User: The target is a putative SPP1-family phage head-tail adaptor from Sporomusaceae: MSVAAKNKKIILQEPIKVEDDKGGRAVTGYNSYTVWAEFWKPKVVTADSTGTMLSELTRNIIIWRRSDIRKGWRVLYGSKIFSVEHVYDWEKNETMLVCKEVVR
My starting antibody Fv is: VH: QVQLVQSGAEVKKPGSSVKVSCKASGGTLYDYFVSWVRQAPGQGLEWMGGIFQRANLINYAQKFQGRVTITADESTSTAYMELSSLRSEDTAVYYCARASDFDDEDGDIITNAPDIWGQGTTVTVSS VL: QSALTQPASVSASPGQSITISCTGTSSDVDLLDDVSWYQQHPGKAPKLLIFDVSKRPSGVSHRFSGSKSGNTASLTISGLQAEDEADYYCASDGENGKVVFGTGTKVTVL

The two are predicted to dock like this:
């Protein structure tokens, strides 16, 4: 019910995988889908039990519910590319993507 | 300061192909949307297609699908547009243009709008 | 791909304000969600004036402002100057990085 909160246009990229010469699968391209999203601010990372601080390595991205997104998908936002690390059902009709920026 | 320098003017016969280059200096093309836009004499701007090489994303305007091929070479910071089966109505100035990231204090305000333009390449198609 | 309609020409005297409209064809209101505006002087490449409806790149005069209402985006030039005489285009960033340009408006400074 927060359509106004989804004010960032992103491109979701679904990897297209084909079998390679070694019996594994290689990514040969992407299918692209344009959707609206809400970006949460990067989390302040809490220290683990060893006291090690993990800085802002992830970005939470909220979209309308869909069931096809998996780890390994990408999110394009301007020149930024994010890899999808985790996918969760969120609220009544939304999907949360836990992503990290792919640094070149 | 990023500059885009395009290849020189071309005179072509109908039925042939043209390949225009667009080289960036002072920056890169690999990490940004790069668009190709043409303008016939006395006419408006017409988007032909674009490439975001790092993201493996290439799109063409429906009008040019099948005749245009857009590529890029990261090692030379150069994008290319090839238009085949040329006709007299393809006579135009052809521009490349790259997007920029625009950050503002309210968050990541980012757009793929063409920002940095090459000088244009005149292609004349005549018999 | 001319889904964005602009008036062919607009004119005014120095110091006045003008507004250039950019209207989506039919009810395609999503086409105007991220409108940009370009200025083009004769023989020159276009220059980005406005992106994301109302944002100015660094170095663009505050005399240029953008807005949107319904199915129409607008560029306003206040304090019109002789150097503002040029062609102006709206553009939309469509799906997957596709761009649609408006039909263009010639601004004449009287």
């Amino acid at each position: 019910m927060s359509v106004a909160a989804k004010n960032k246009k992103i491109i979701l990229q679904e990897p297209i995988k084909v079998e390679d010469d070694k019996g594994g699968r290689a990514v040969t391209g992407y299918n692209s889908y344009t959707v609206w999203a809400e970006f949460w601010k990067p989390k302040v990372v809490t220290a683990d039990s060893t006291g090690t601080m993990l800085s802002e390595l992830t970005r939470n991205i909220i979209i309308w519910r869909r069931s096809d997104i998996r780890k390994g998908w990408r999110v394009l936002y301007g020149s930024k590319i994010f890899s999808v690390e985790h996918v969760y059902d969120w609220e009544k009709n939304e999907t949360m993507l836990v992503c990290k920026e792919v640094v070149r | 300061q990023v500059q885009l320098v395009q290849s020189g003017a071309e005179v072509k016969k109908p039925g042939s192909s043209v390949k225009v280059s667009c080289k960036a200096s002072g920056g890169t093309l690999y990490d940004y949307f790069v668009s190709w836009v043409r303008q016939a004499p006395g006419q408006g701007l017409e988007w032909m297609g674009g490439i975001f090489q790092r993201a493996n994303l290439i799109n063409y305007a429906q009008k040019f699908q099948g005749r245009v091929t857009i590529t890029a070479d990261e090692s030379t910071s150069t994008a290319y547009m090839e238009l085949s089966s040329l006709r007299s109505e393809d006579t135009a100035v052809y521009y490349c243009a790259r997007a920029s990231d625009f950050d503002d204090e309210d968050g990541d305000i980012i757009t793929n709008a063409p920002d940095i333009w090459g000088q244009g390449t005149t292609v004349t198609v005549s018999s | 791909q001319s889904a964005l309609t602009q008036p062919a020409s607009v004119s005014a005297s120095p110091g006045q304000s003008i507004t250039i409209s950019c209207t989506g064809t039919s009810s395609d209101v999503d086409l105007l969600d991220d409108v940009s505006w370009y200025q083009q002087h004769p023989g020159k490449a276009p220059k980005l004036l406005i992106f994301d409806v109302s944002k100015r790149p660094s170095g663009v005069s505050h005399r240029f402002s953008g807005s949107k209402s319904g199915n129409t985006a607008s560029l306003t030039i206040s304090g019109l100057q002789a150097e503002d005489e040029a062609d102006y285009y709206c553009a939309s960033d469509g799906e997957n990085g596709k761009v649609v340009f408006g039909t263009g408006t010639k601004v004449t400074v009287l």
Where do they meet?

Model: On the target's strands around K9, I11, T34, R59 and R74 to I81, and the loop residues G78, S79 and V102 to R104. Numbering is sequential along each chain. Every structure and binding effect here comes from computation, not experiment.

User: Can VH L57A with VL G97V out-bind the starting design?

Model: No, it is predicted to fall far short. VH L57 and VL G97 only graze the target near I11. The variant has no reliable pose, and such light contacts do not explain the loss.

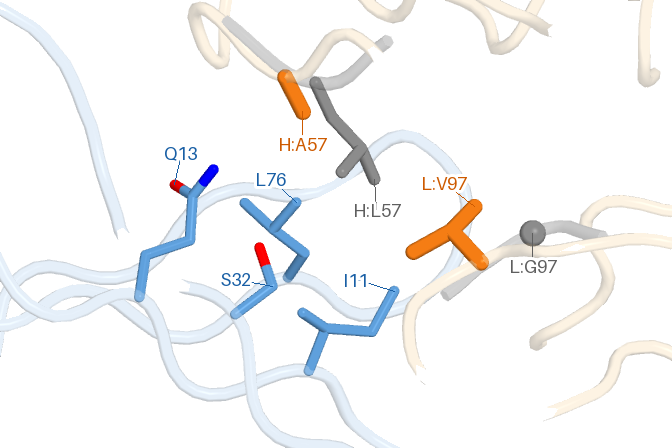
VH L57A and VL G97V near target I11, Q13, S32 and L76, with old side chains gray, new ones orange and target residues blue. The close-ups each come from a single predicted structure, whose polar contacts are dashed; the description keeps to bonds found in a majority of the models.

User: Would ordering VH A55Y with VH N112S give me a better binder?

Model: No, a much worse one is expected, with no dependable pose. VH A55 packs against target L76 while its backbone hydrogen-bonds to Q13 and R74, so tyrosine may crowd a snug spot. VH N112, which brushes target G78, could also contribute.

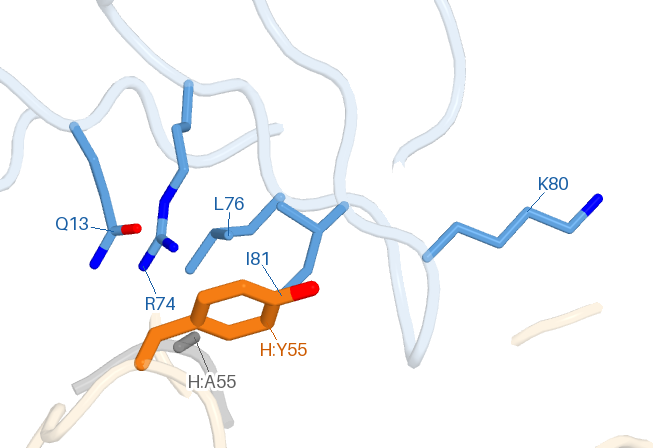
VH A55Y, laid onto the earlier pose, near target Q13, R74 and L76.

User: Does VH D31K with VH L57M make it stick better?

Model: No, predicted binding worsens. VH M57 packs against target I11, but VH K31 loses aspartate's salt bridge to target R104 and merely skims S79. Putting a positive charge near that arginine plausibly costs more than methionine adds.

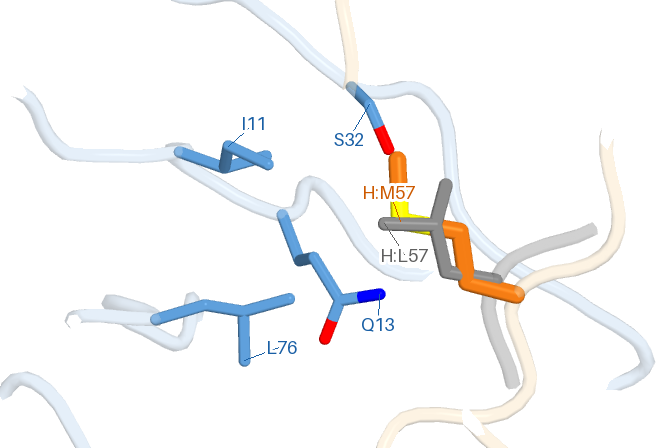
VH L57M near target I11, Q13, S32 and L76.

User: Can VH Y30W and R54D with VL D93W and E95L beat the best design so far?

Model: No, they fall far short in the prediction. The original VH residues contact target R104, I81 and V102, and the VL pair contacts K9 and T34. With no trustworthy new pose, the cause cannot be narrowed down.

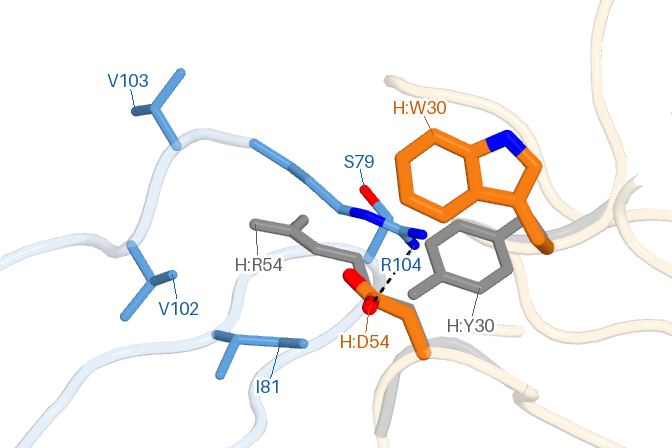
VH R54D and Y30W near target I81, V102 and R104.

User: Would VH D31E with VH D108E be a better order?

Model: No, it is modelled as a worse binder. The glutamates keep the salt bridges to target R104 and R59, but VH 108 loses its backbone hydrogen bond to Y77. Preserving charge apparently does not guarantee the same fit.

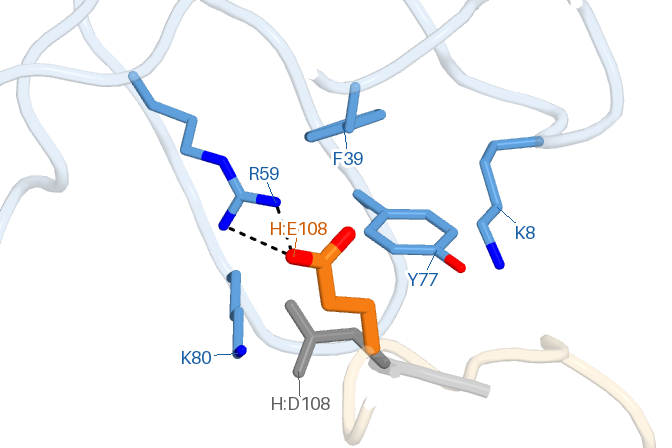
VH D108E near target R59, Y77 and K80.

User: Do VH N56P, L57I and I110L with VL N96E improve binding?

Model: No, computed binding weakens. VH P56 gives up packing on target Y30 and a hydrogen bond to R74. VL E96 trades its T34 hydrogen bonds and S32 contact for packing on I11. VH I57 stays peripheral, and VH L110 loses target G78. New salt bridges elsewhere, to R104 and K80, seem not to compensate.

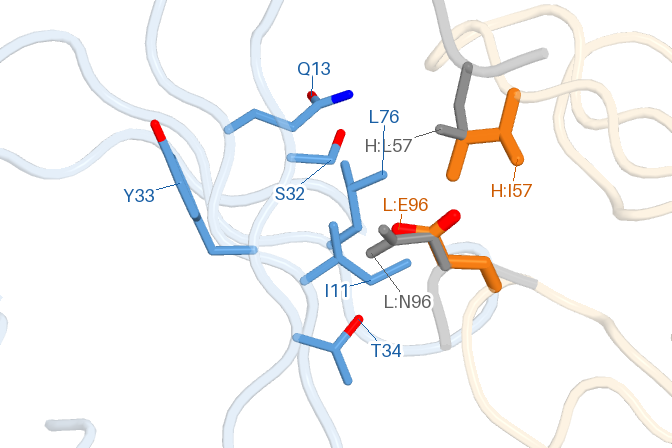
VL N96E and VH L57I near target I11, S32, T34 and L76.

User: Can VH T28I, Y30H, D101S and D108G out-bind the best design so far?

Model: No, they are predicted to fall short. VH 28 and 30 leave target R104, VH 101 loses its hydrogen bonds to S79, and VH 108 lets go of R59 and Y77. VH D106 takes over the R59 salt bridge, but the other losses probably outweigh it.

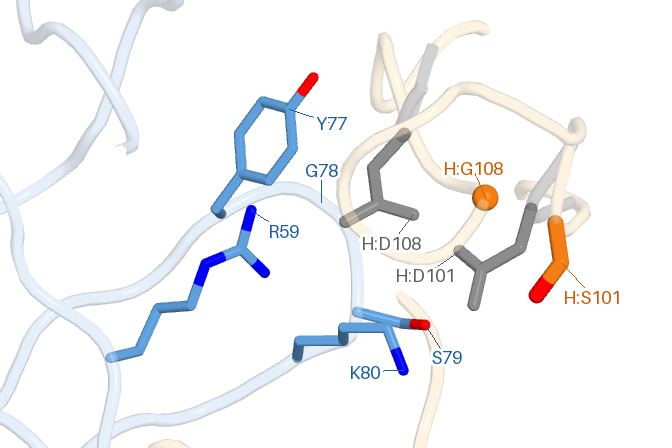
VH D108G and D101S near target R59, Y77 and S79.

User: Would ordering VH Y32H with VL D33S get me a better binder?

Model: No, an equivalent one is expected, so the starting design stays. VH H32 touches target S79 more lightly than tyrosine does. VL S33 still packs against target W36, suggesting that this contact needs no charge.

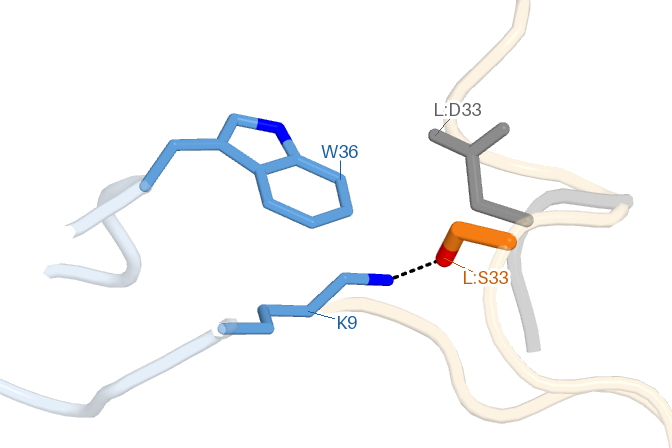
VL D33S near target K9 and W36.

User: Does VH R54Y with VH L57F tighten binding?

Model: No, predicted binding is far worse, and no convincing pose emerges. VH R54 lies against target I81 and hydrogen-bonds to the V102 backbone, a reach that rigid tyrosine may not reproduce. Phenylalanine's bulk near target I11 could also matter.

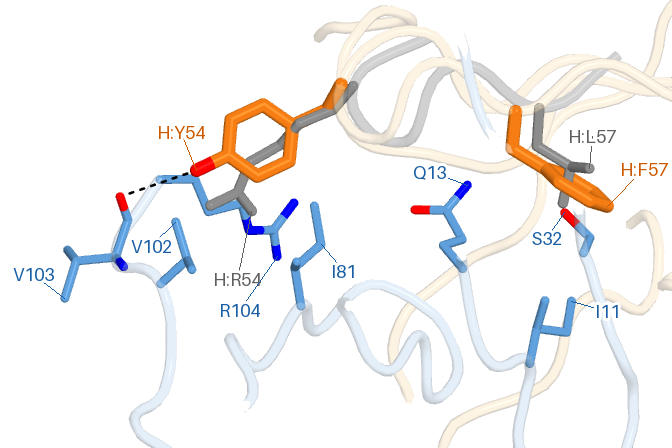
VH R54Y and L57F near target I11, I81 and V102.

User: Can VH D108R with VH N112Y outdo the best design so far?

Model: Yes, the prediction says it can, and both replacements carry forward. VH R108 loses the salt bridge to target R59 but keeps the backbone bond to Y77. Where asparagine only brushes target G78, VH Y112 packs against I11 and G78 and hydrogen-bonds to the G78 backbone. That added contact is the likelier cause, though this round does not isolate it.

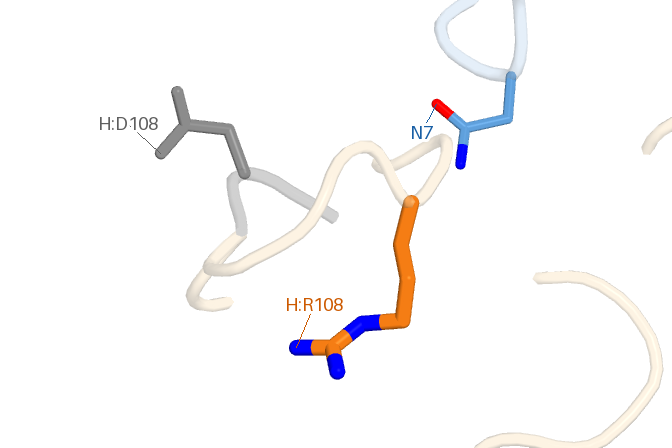
VH D108R near target N7, with the old binder laid onto the new pose.

User: Would adding VH R54Y and VL D34G give me a better binder?

Model: No, a much worse one is predicted, without a reliable pose. VH R54 now rests on target R104 as well as I81 and V102, while VL D34, formerly salt-bridged to K9, only grazes it. Losing the arginine looks the more costly change.

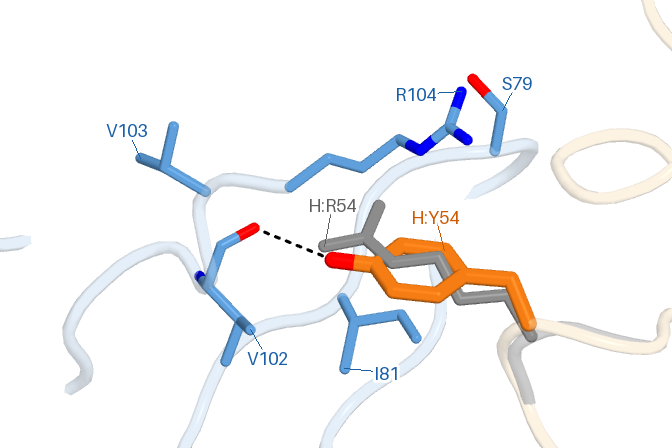
VH R54Y near target I81, V102 and R104.

User: Does VL D34S with VL P57L make it stick better?

Model: Yes, modelled binding improves, and both are kept. VL 34 touches target K9 lightly before and after, and neither residue at VL 57 makes steady contact. The contacts do not explain this gain.

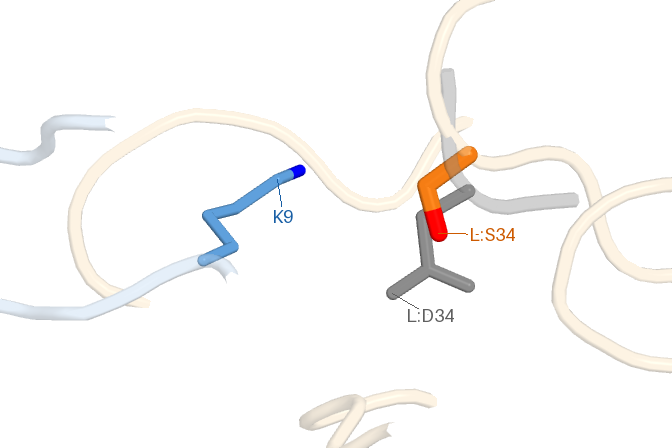
VL D34S near target K9.

User: Can VH D31R with VH F52L out-bind that design?

Model: No, it is computed to fall far short. VH R31 loses the salt bridge to target R104, and VH Y30, R54 and E74 lose their R104 contacts too, perhaps through charge repulsion. VH L52 only skims target L76 and G78, whereas phenylalanine's broad ring packs against L76 and S79.

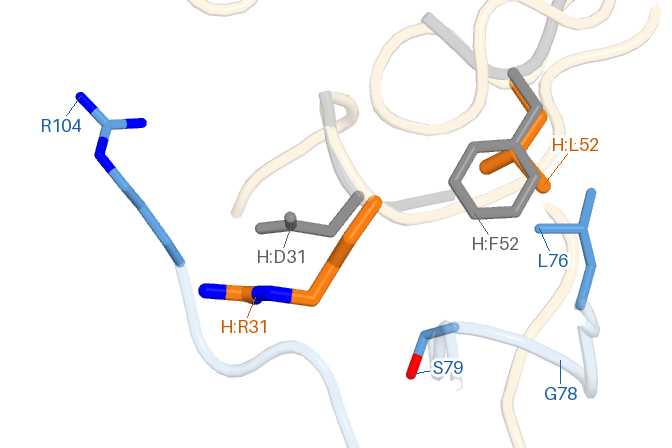
VH F52L and D31R near target L76, S79 and R104.

User: Should I order VH F52N, R54Y, I109L and I110S for a better binder?

Model: No, expect a far worse one, with no credible pose. VH I109 only brushes target Y77, but the other original residues cover L76 to S79, I81, V102 and R104. Polar replacements at VH 52 and 110 probably weaken packing, and R54Y is again a suspect.

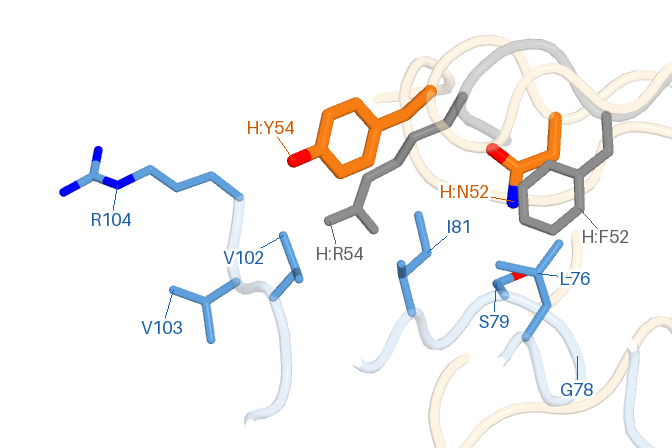
VH R54Y and F52N near target L76, S79, I81 and V102.

User: Do VH D103Y, E105S, R108E and I110V improve binding?

Model: Yes, predicted binding improves, and all carry forward. VH E108 restores the salt bridge to target R59. VH V110 withdraws from Y77 and G78 while VH I109 settles onto Y77 and K80. VH Y112 gains target S79 but loses I11 and its G78 hydrogen bond. VH Y103 just reaches K80, and VH 105 stays clear. The loop appears to repack as a whole, and since E108 also appears in a weaker variant, its value may depend on its neighbors.

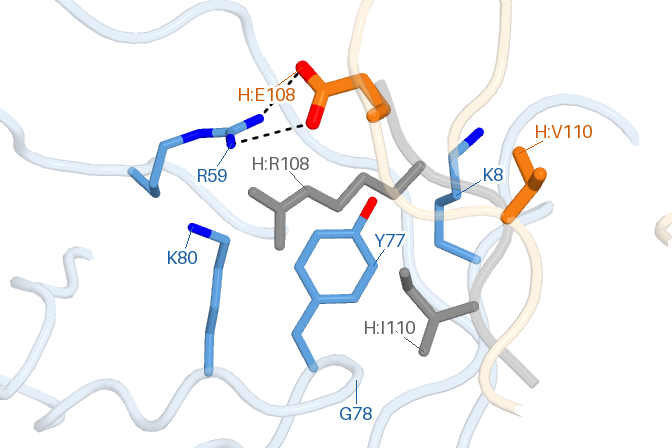
VH R108E and I110V near target K8, R59, Y77 and G78.

User: Can VH R54Q with VL N96H beat the best design so far?

Model: No, it falls short in the prediction. VH Q54 keeps target I81 but loses V102 and R104. VL H96 keeps only its backbone bond to T34, and VL E95 loses that residue too. VH F52 gains I81, apparently not enough to compensate.

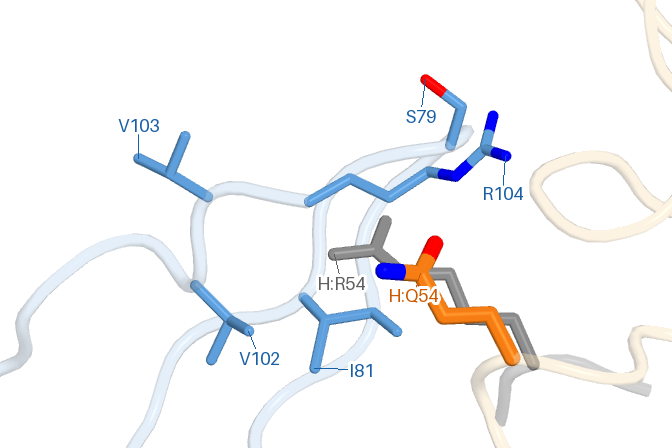
VH R54Q near target I81, V102 and R104.

User: Which design comes out best overall?

Model: The one with VH D103Y, E105S, D108E, I110V and N112Y plus VL D34S and P57L, relative to the start. It is predicted to bind far better, with a confidently modelled interface: VH: QVQLVQSGAEVKKPGSSVKVSCKASGGTLYDYFVSWVRQAPGQGLEWMGGIFQRANLINYAQKFQGRVTITADESTSTAYMELSSLRSEDTAVYYCARASDFYDSDGEIVTYAPDIWGQGTTVTVSS VL: QSALTQPASVSASPGQSITISCTGTSSDVDLLDSVSWYQQHPGKAPKLLIFDVSKRLSGVSHRFSGSKSGNTASLTISGLQAEDEADYYCASDGENGKVVFGTGTKVTVL

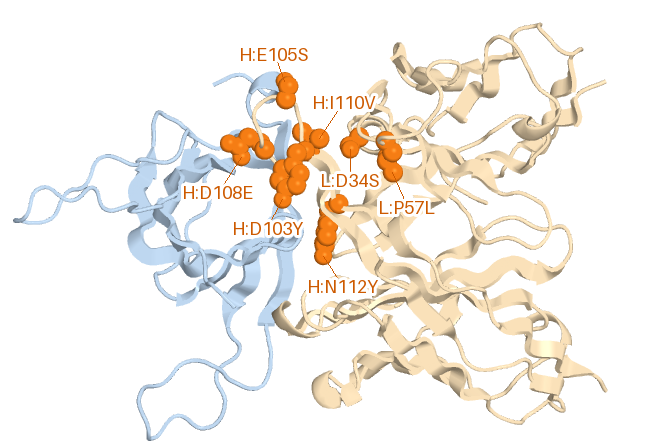
The final complex, with the target pale blue, the binder pale orange and side chains that differ from the start as orange spheres.

User: What does this target want from a binder?

Model: The predictions favor close packing over target Y77 to K80, with aromatics at VH 52 and 112 and hydrophobic VH I109, while VH D101 hydrogen-bonds to S79. They favor arginine at VH 54 reaching the V102 backbone, small alanine at VH 55, and asparagines at VH 56 and VL 96 bonding to target R74 and T34. Glutamate at VH 108 pairs with R59, although that bridge appears dispensable, as does the charge at VL 33.

They disfavor positive charge at VH 31, bulk at VH 55, a smaller residue at VH 52, and replacing VH R54 or those asparagines. Every replacement comes with others, so these individual preferences remain inferences.